Interviewer: The target is a universal stress protein from a Chloroflexota bacterium.

Target sequence: MFKRILVCLDGSSLAEQILPYVTEQAKQFNSKVVLLQVITRSDAIIASMTATGDPLMMSSQVSFEKIESESEETKAYLSRIAKQMEDAGLDVEHVAIFDPLPGPAIVDHASENKVDLIAIATHGRSGLRRAISGSVADHVIRESHLPILLIRPRE

Starting nanobody: QVQLVETGGGLVQAGGSLRLSCAASGNISRLKLMGWFRQAPGKQRELVAAIHKRGFMVYADSVKGRFTISRDNTKGSVYLQMNSLKPEDTAVYYCAAAKEFLSPDEFDYWGRGTQVTVSS

This is the structural model for those sequences.
């Protein structure tokens, strides 16, 4: 039980508050930890979505090099967190993916990669701060059909 | 366990049009990203266009406004409509697919390629 834990991060210290809870769960169950960040608001993704002519989504040209740079930055972030958890004795991998819909992306990744627990730090109803949004967490809860470790981070 | 087959290449005059098709077979349900690369003689292979399963699209600057990528998720097919072709579009065009959109250069499956030649 709980052989693969999917941990949803967004680069914020608020989302990182889940990590002590994941560490304890993974130690108790000898779990593999998968750190996931979904890159949803990159200039590259926004530019590709504005092909419909929406003025708010009109952007300057975004090169494929910008997409690659964002991927490398996110991988470096996740790698740093993964190293900290590996130093604590955990088996950790990480992945950065581009998707404009983070809820479906998390659910798809979990089902396609034999994930059996999803860990999310999410804000409640007041959310203008960085962490997984309440609507994303609601989607994951309704659609994943998996156990969820959910925390509300402290300011 | 995914195979990609390109069709639709050929010789065309500058200003003309071609439509490339790529059919995926095998375990296609997990393909998040499909796209087209091209490689001209003596140049590195470059991404031309890609389309995500959820519909967002990315284009190289050199082809924006001239090329249109589309995808049929049910058939596992991707298409590239190429209009207003120029001699510099001459290349071998490769279909590619990825299980996740990790970066523009990280694709898991590749086709054999189809030649596109644009004459003046």
């Amino acid at each position: 039980m709980f052989k693969r834990i999917l941990v949803c991060l967004d680069g914020s210290s608020l989302a990182e508050q889940i990590l002590p809870y994941v560490t304890e769960q993974a130690k108790q169950f000898n779990s593999k930890v998968v750190l996931l960040q979904v890159i949803t608001r990159s200039d590259a993704i926004i530019a590709s979505m504005t092909a419909t002519g929406d003025p708010l989504m009109m952007s300057s040209q975004v090169s494929f090099e910008k997409i690659e740079s964002e991927s490398e930055e996110t991988k470096a972030y996740l790698s740093r967190i993964a190293k900290q958890m590996e130093d604590a004795g955990l088996d950790v991998e990480h992945v950065a993916i581009f998707d404009p819909l983070p809820g479906p992306a998390i659910v798809d990744h979990a089902s396609e990669n034999k994930v059996d627990l999803i860990a999310i730090a999410t804000h409640g109803r007041s959310g203008l701060r960085r962490a997984i949004s309440g609507s994303v967490a609601d989607h994951v809860i309704r659609e994943s059909h998996l156990p969820i470790l959910l925390i509300r981070p402290r300011e | 366990q995914v195979q990609l087959v390109e069709t639709g290449g050929g010789l065309v005059q500058a200003g003309g049009s071609l439509r490339l098709s790529c059919a995926a077979s095998g375990n296609i349900s997990r393909l998040k990203l499909m796209g087209w690369f091209r490689q001209a003689p003596g140049k590195q292979r470059e991404l031309v266009a890609a389309i995500h399963k959820r519909g967002f699209m990315v284009y190289a600057d050199s082809v924006k406004g001239r090329f249109t990528i589309s995808r049929d998720n049910t058939k596992g097919s991707v298409y590239l409509q190429m209009n207003s072709l120029k001699p510099e579009d001459t290349a071998v065009y490769y279909c590619a697919a990825a299980k996740e959109f990790l970066s523009p250069d990280e694709f898991d499956y590749w086709g054999r390629g189809t030649q596109v030649t644009v004459s003046s």

Designer: Every structure and binding outcome here is a prediction, and nothing is measured.

Interviewer: With each chain numbered sequentially, what does F101Q in the binder's CDR3 do?

Designer: Computed binding goes down. F101 rests against target I67 and F98 and shares a backbone hydrogen bond with F98. Glutamine gives these up for contact with target A96, and the pose shifts. Binder Y59 gains a backbone bond to target F64, but M57 and L102 lose theirs, and binder D61 nears the like-charged target E65. The starting design remains the running best.

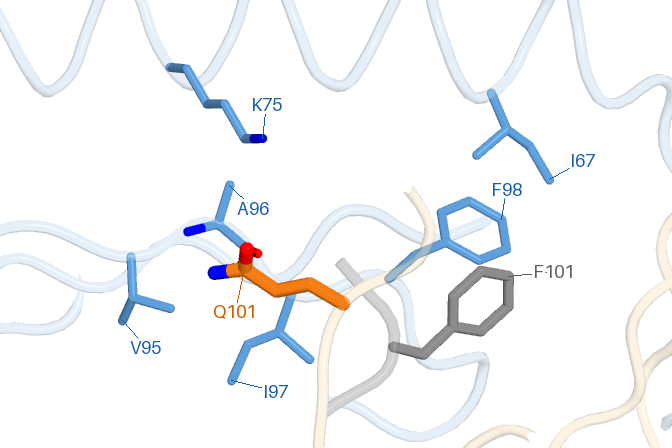
F101Q beside target I67, A96 and F98, with the old side chain gray, the new one orange and target residues blue. Dashes in these pictures mark polar contacts in a single prediction; some don't hold up in repeat predictions, and the text doesn't count them.

Interviewer: What about L31I in CDR1?

Designer: The modelled interface is about as good as before. Neither side chain touches the target consistently. The pose moves, binder K32 switches its salt bridge from target E112 to D108, and binder E100 gains a hydrogen bond to target H109. These changes seem to even out, and L31 stays.

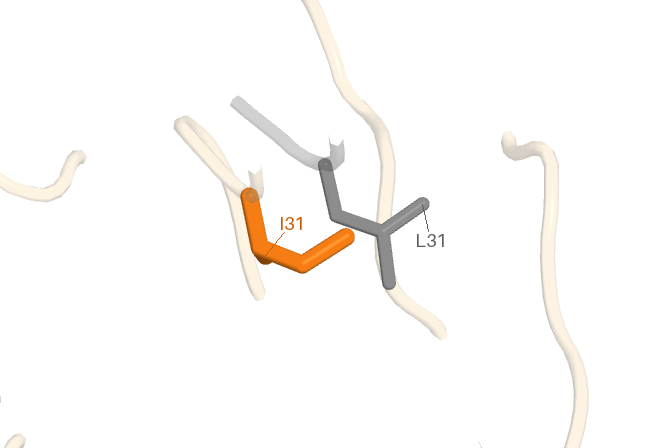
L31I, with no target residue near enough to draw.

Interviewer: And F107M in CDR3?

Designer: Computed binding holds level, so the mutation is left out. Neither residue has a lasting target contact. Binder A60 and P104 lose touch with target F64 and E68 respectively, apparently at little cost.

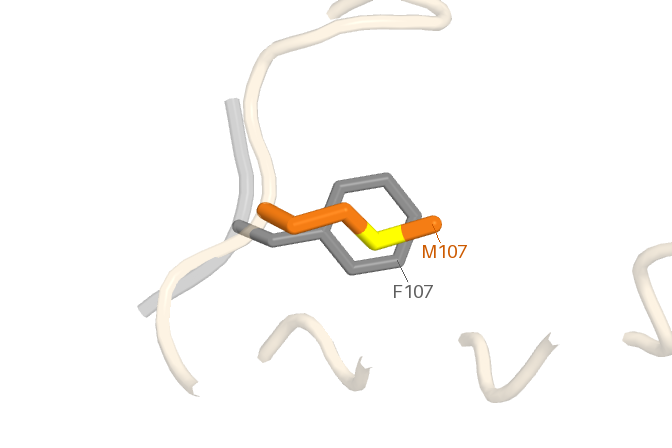
F107M, with no target residue within drawing range.

Interviewer: How does D105S in CDR3 fare?

Designer: It is computed to be favorable. The aspartate holds a negative charge near target E68, whereas the small, neutral serine only grazes that helix residue. Relief of repulsion is the likely benefit, even though binder K32 loses its packing against target D108 and binder M57 loses a backbone bond to target S48. This variant becomes the running best.

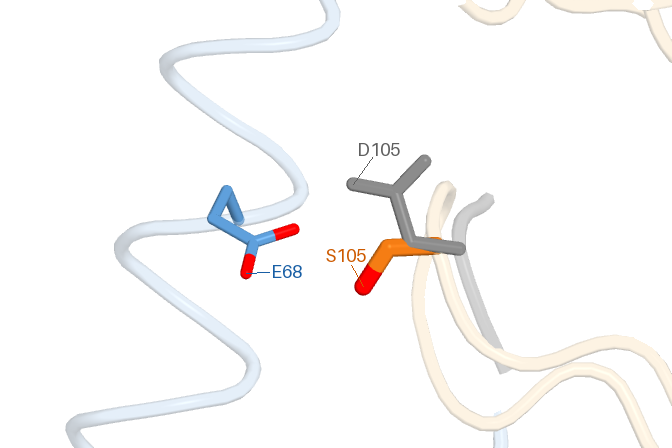
D105S next to target E68.

Interviewer: With D105S in place, what does M57A in CDR2 do?

Designer: Computed binding is essentially unchanged. The methionine only brushes target S60 and Q61, and alanine makes no stable contact, so there seems little to lose in this pose. The running best stays as it is.

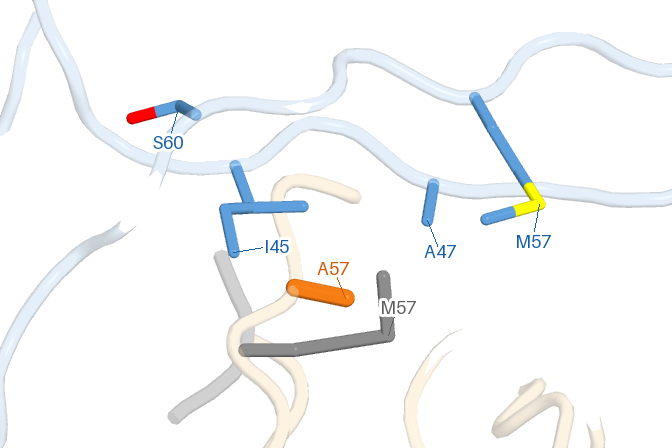
Binder M57A with target I45, A47, S60 and the target's own M57.

Interviewer: What happens with R54N in CDR2?

Designer: The modelled interface deteriorates. Arginine forms salt bridges with target D99 and D108 and lies against L101, while the shorter, neutral asparagine touches target M49 instead. Binder K32 takes over both aspartates but abandons target E112, which suggests that one lysine cannot cover this whole acidic patch. R54 is retained.

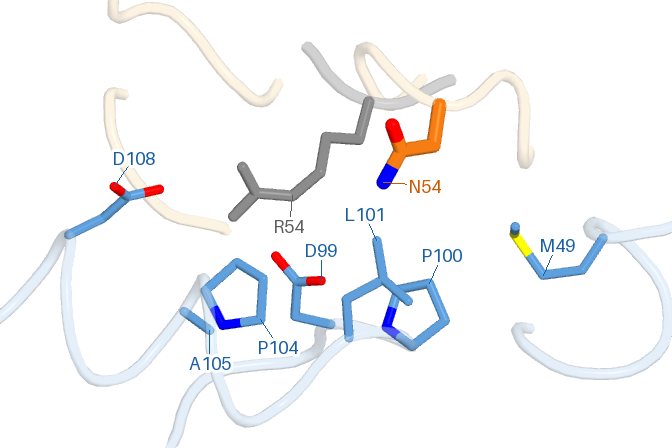
R54N among target M49, D99, L101 and D108.

Interviewer: What about F101L in CDR3?

Designer: This variant is expected to be a much weaker binder and is dropped. Leucine keeps the backbone bond and packing with target F98 but loses target I67, perhaps because it lacks the ring's reach. A new hydrogen bond from binder E100 to target H109 does not compensate. The contacts only partly explain so large a fall.

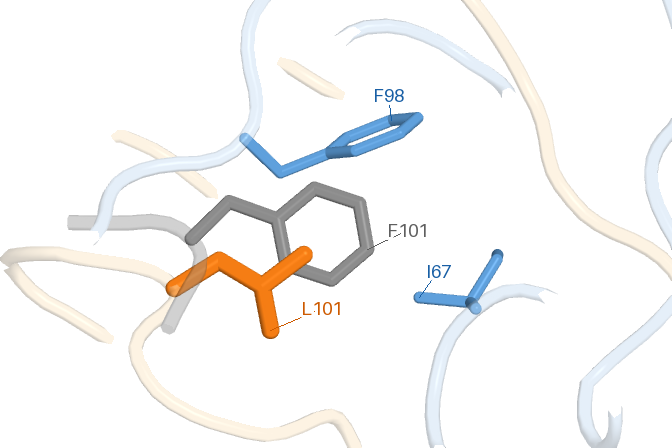
F101L with target I67 and F98.

Interviewer: And F101Y?

Designer: It is computed to be unfavorable. Tyrosine also preserves both interactions with target F98 and loses I67. Its added hydroxyl may sit poorly against that nonpolar surface, so a ring alone does not appear to reproduce phenylalanine's fit. The running best still carries only D105S.

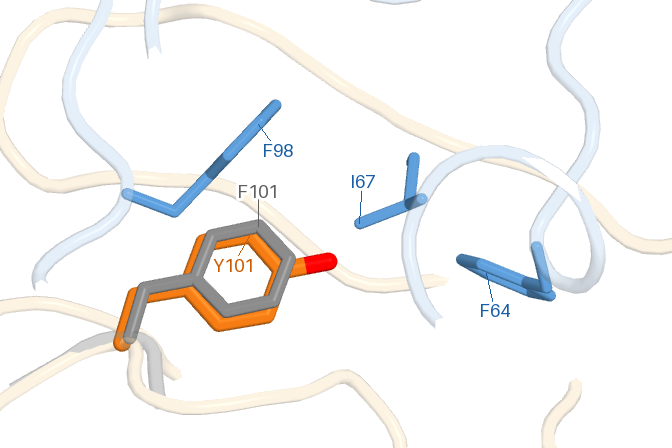
F101Y with target F64, I67 and F98.

Interviewer: How does R30H in CDR1 turn out?

Designer: Computed binding hardly moves. Histidine lies against target E112, as arginine does, and adds a hydrogen bond to it. Binder K32 regains contact with target D108, while binder P104 loses target E68. With no clear net gain, R30 stays.

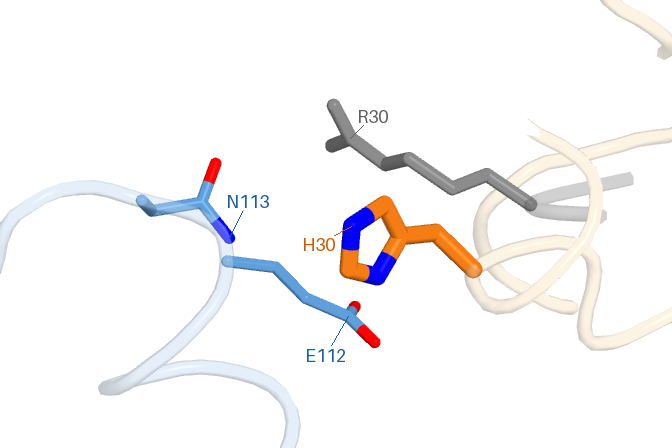
R30H near target E112 and N113.

Interviewer: And R30N at the same position?

Designer: It is computed to be neutral and is not adopted. Asparagine also rests on target E112, so this contact does not seem to need a positive charge.

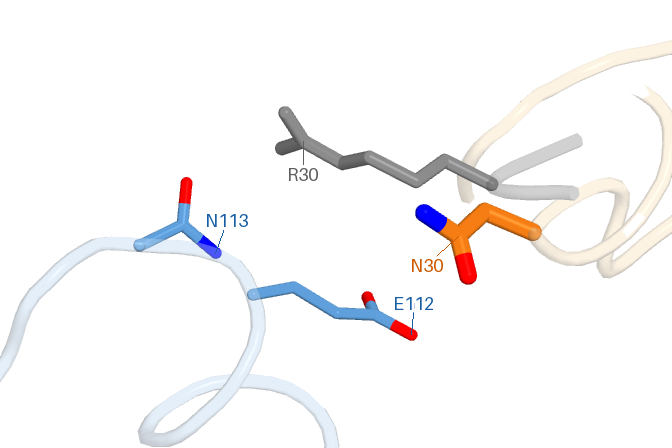
R30N near target E112 and N113.

Interviewer: What does F101Q do now that the running best carries D105S?

Designer: The modelled interface improves. Glutamine trades the contacts with target I67 and F98 for one with V95, and the pose shifts. Binder L33 now meets target F98, H52 meets target D99, and K32 meets target D108. Binder V58 and P104 let go of target I67, and L102 loses its bond to target S71.

The gain probably comes from the new pose as a whole. The same mutation is computed to be unfavorable in the starting design, which differs only at position 105, so its effect depends on that background. D105S+F101Q becomes the running best.

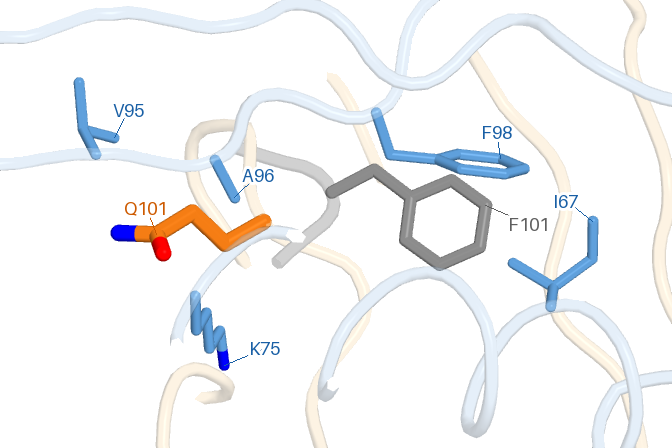
F101Q with target I67, V95, A96 and F98.

Interviewer: From there, what about S103T in CDR3?

Designer: Computed binding goes down sharply. Serine hydrogen-bonds to target K75, whereas threonine only skims S71, E72 and K75. Its extra methyl group may disturb how the loop sits against this helix. Binder Q101 loses target V95, and binder F67 loses a backbone bond to target Q61. A new salt bridge between binder E106 and target K75 does not make up for it, so S103 stays.

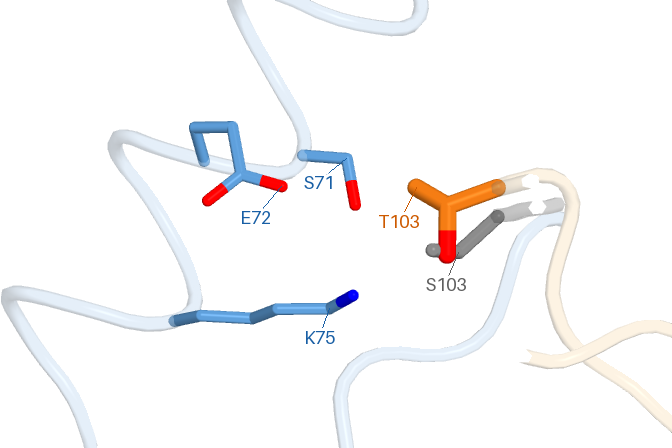
S103T beside target S71, E72 and K75.

Interviewer: What does V58I in CDR2 do?

Designer: The modelled interface deteriorates badly. Valine nestles among target V62, F64 and F98, while isoleucine touches F64 and I67. The pose shifts, separating binder L33 from target F98 and binder H52 from target D99 and P100. This hydrophobic site seems too snug for even one more carbon, and V58 is kept.

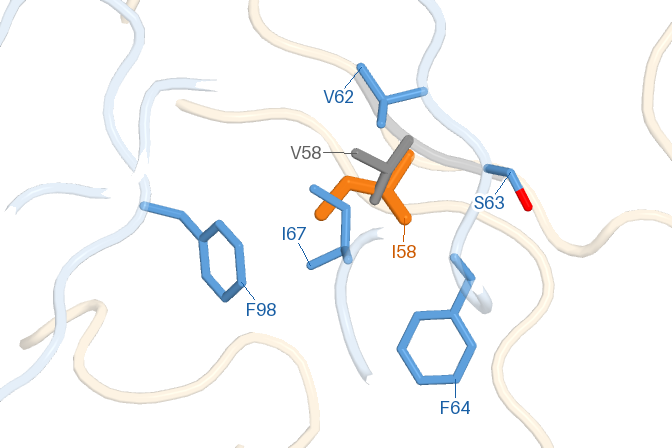
V58I among target V62, F64, I67 and F98.

Interviewer: How about E100Y in CDR3?

Designer: It is computed to be strongly unfavorable. Glutamate lies against target I97 and H109, hydrogen-bonds to H109, and pairs its backbone with the target strand at F98. With tyrosine, the binder has no reliable predicted placement, so there are no new contacts to interpret. The bulky ring may not fit beside the strand. E100 remains.

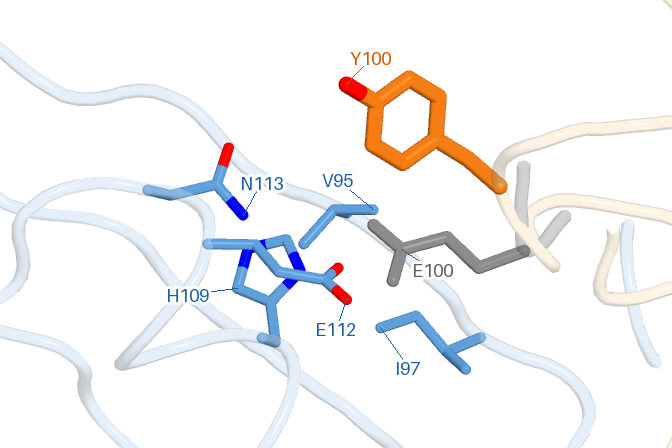
E100Y with target V95, I97, H109 and E112.

Interviewer: What does M57A in CDR2 do on top of D105S+F101Q?

Designer: Computed binding goes up. Methionine makes only glancing contact with target S60 and V62, and alanine just brushes V62, so the contacts do not explain the gain. Trimming a flexible, little-used side chain may help CDR2 settle in this pose, although it makes no clear difference before F101Q. The mutation joins the running best.

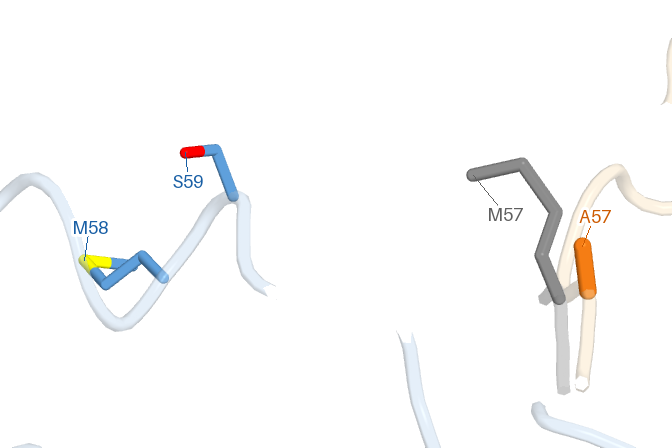
Binder M57A near target M58 and S59.

Interviewer: And R54Y in CDR2?

Designer: The variant is expected to be a far weaker binder. Arginine bridges target D99 and D108 while lying along P100 and L101. With tyrosine, the prediction settles on no trustworthy pose. Like asparagine, tyrosine lacks the positive charge, which probably matters between two aspartates. R54 stays.

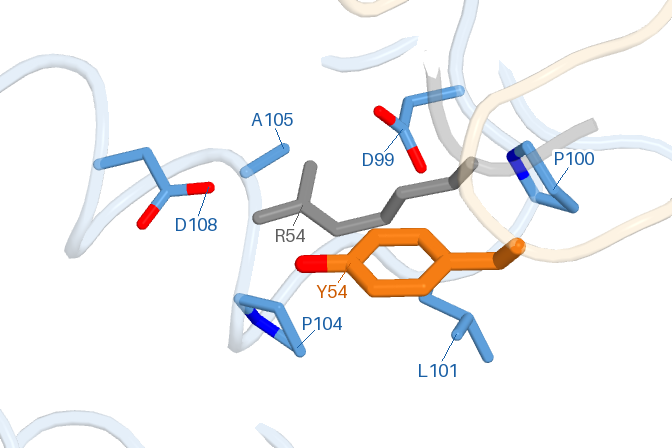
R54Y among target D99, P100, L101 and D108.

Interviewer: Which design comes out best overall?

Designer: It is D105S+F101Q+M57A, which is expected to be a much stronger binder than the starting nanobody and has a confidently predicted interface.

Its sequence: QVQLVETGGGLVQAGGSLRLSCAASGNISRLKLMGWFRQAPGKQRELVAAIHKRGFAVYADSVKGRFTISRDNTKGSVYLQMNSLKPEDTAVYYCAAAKEQLSPSEFDYWGRGTQVTVSS

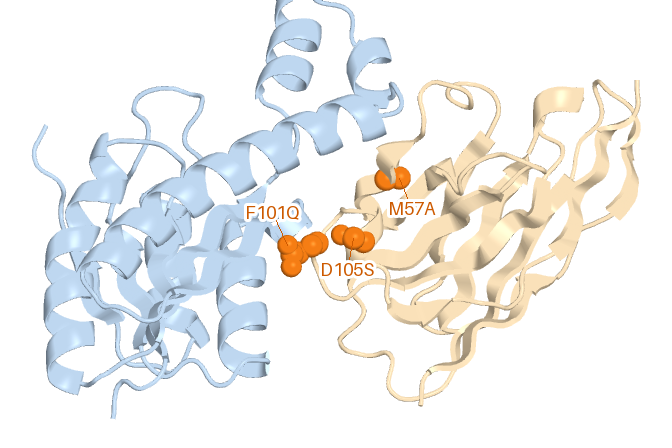
The whole final complex, with the target pale blue, the binder pale orange and the side chains changed by D105S+F101Q+M57A as orange spheres.

Interviewer: What does this target want from a binder?

Designer: The predictions favor matching its acidic surface. Binder R54 pairs with target D99 and D108, binder K32 pairs with target E112, and a neutral serine at binder position 105 avoids a like charge beside target E68.

They also favor closely fitted hydrophobic groups around target V62, F64 and F98, supplied by binder L33, L47, F56, V58 and L102, though only V58 among these is probed by mutation. Backbone pairing from binder Y59 and E100 appears to align the partners, supported by hydrogen bonds from binder H52 to target D99 and from E100 to target H109.

Elsewhere on the binder, glutamine is favored at 101 once S105 is present, and alanine at 57 once Q101 joins it. Positions 30, 31 and 107 tolerate the substitutions tried, at least before those two changes. The predictions argue against removing the charge at 54, putting tyrosine at 100, using leucine or tyrosine at 101, or adding even one carbon at 58 or 103.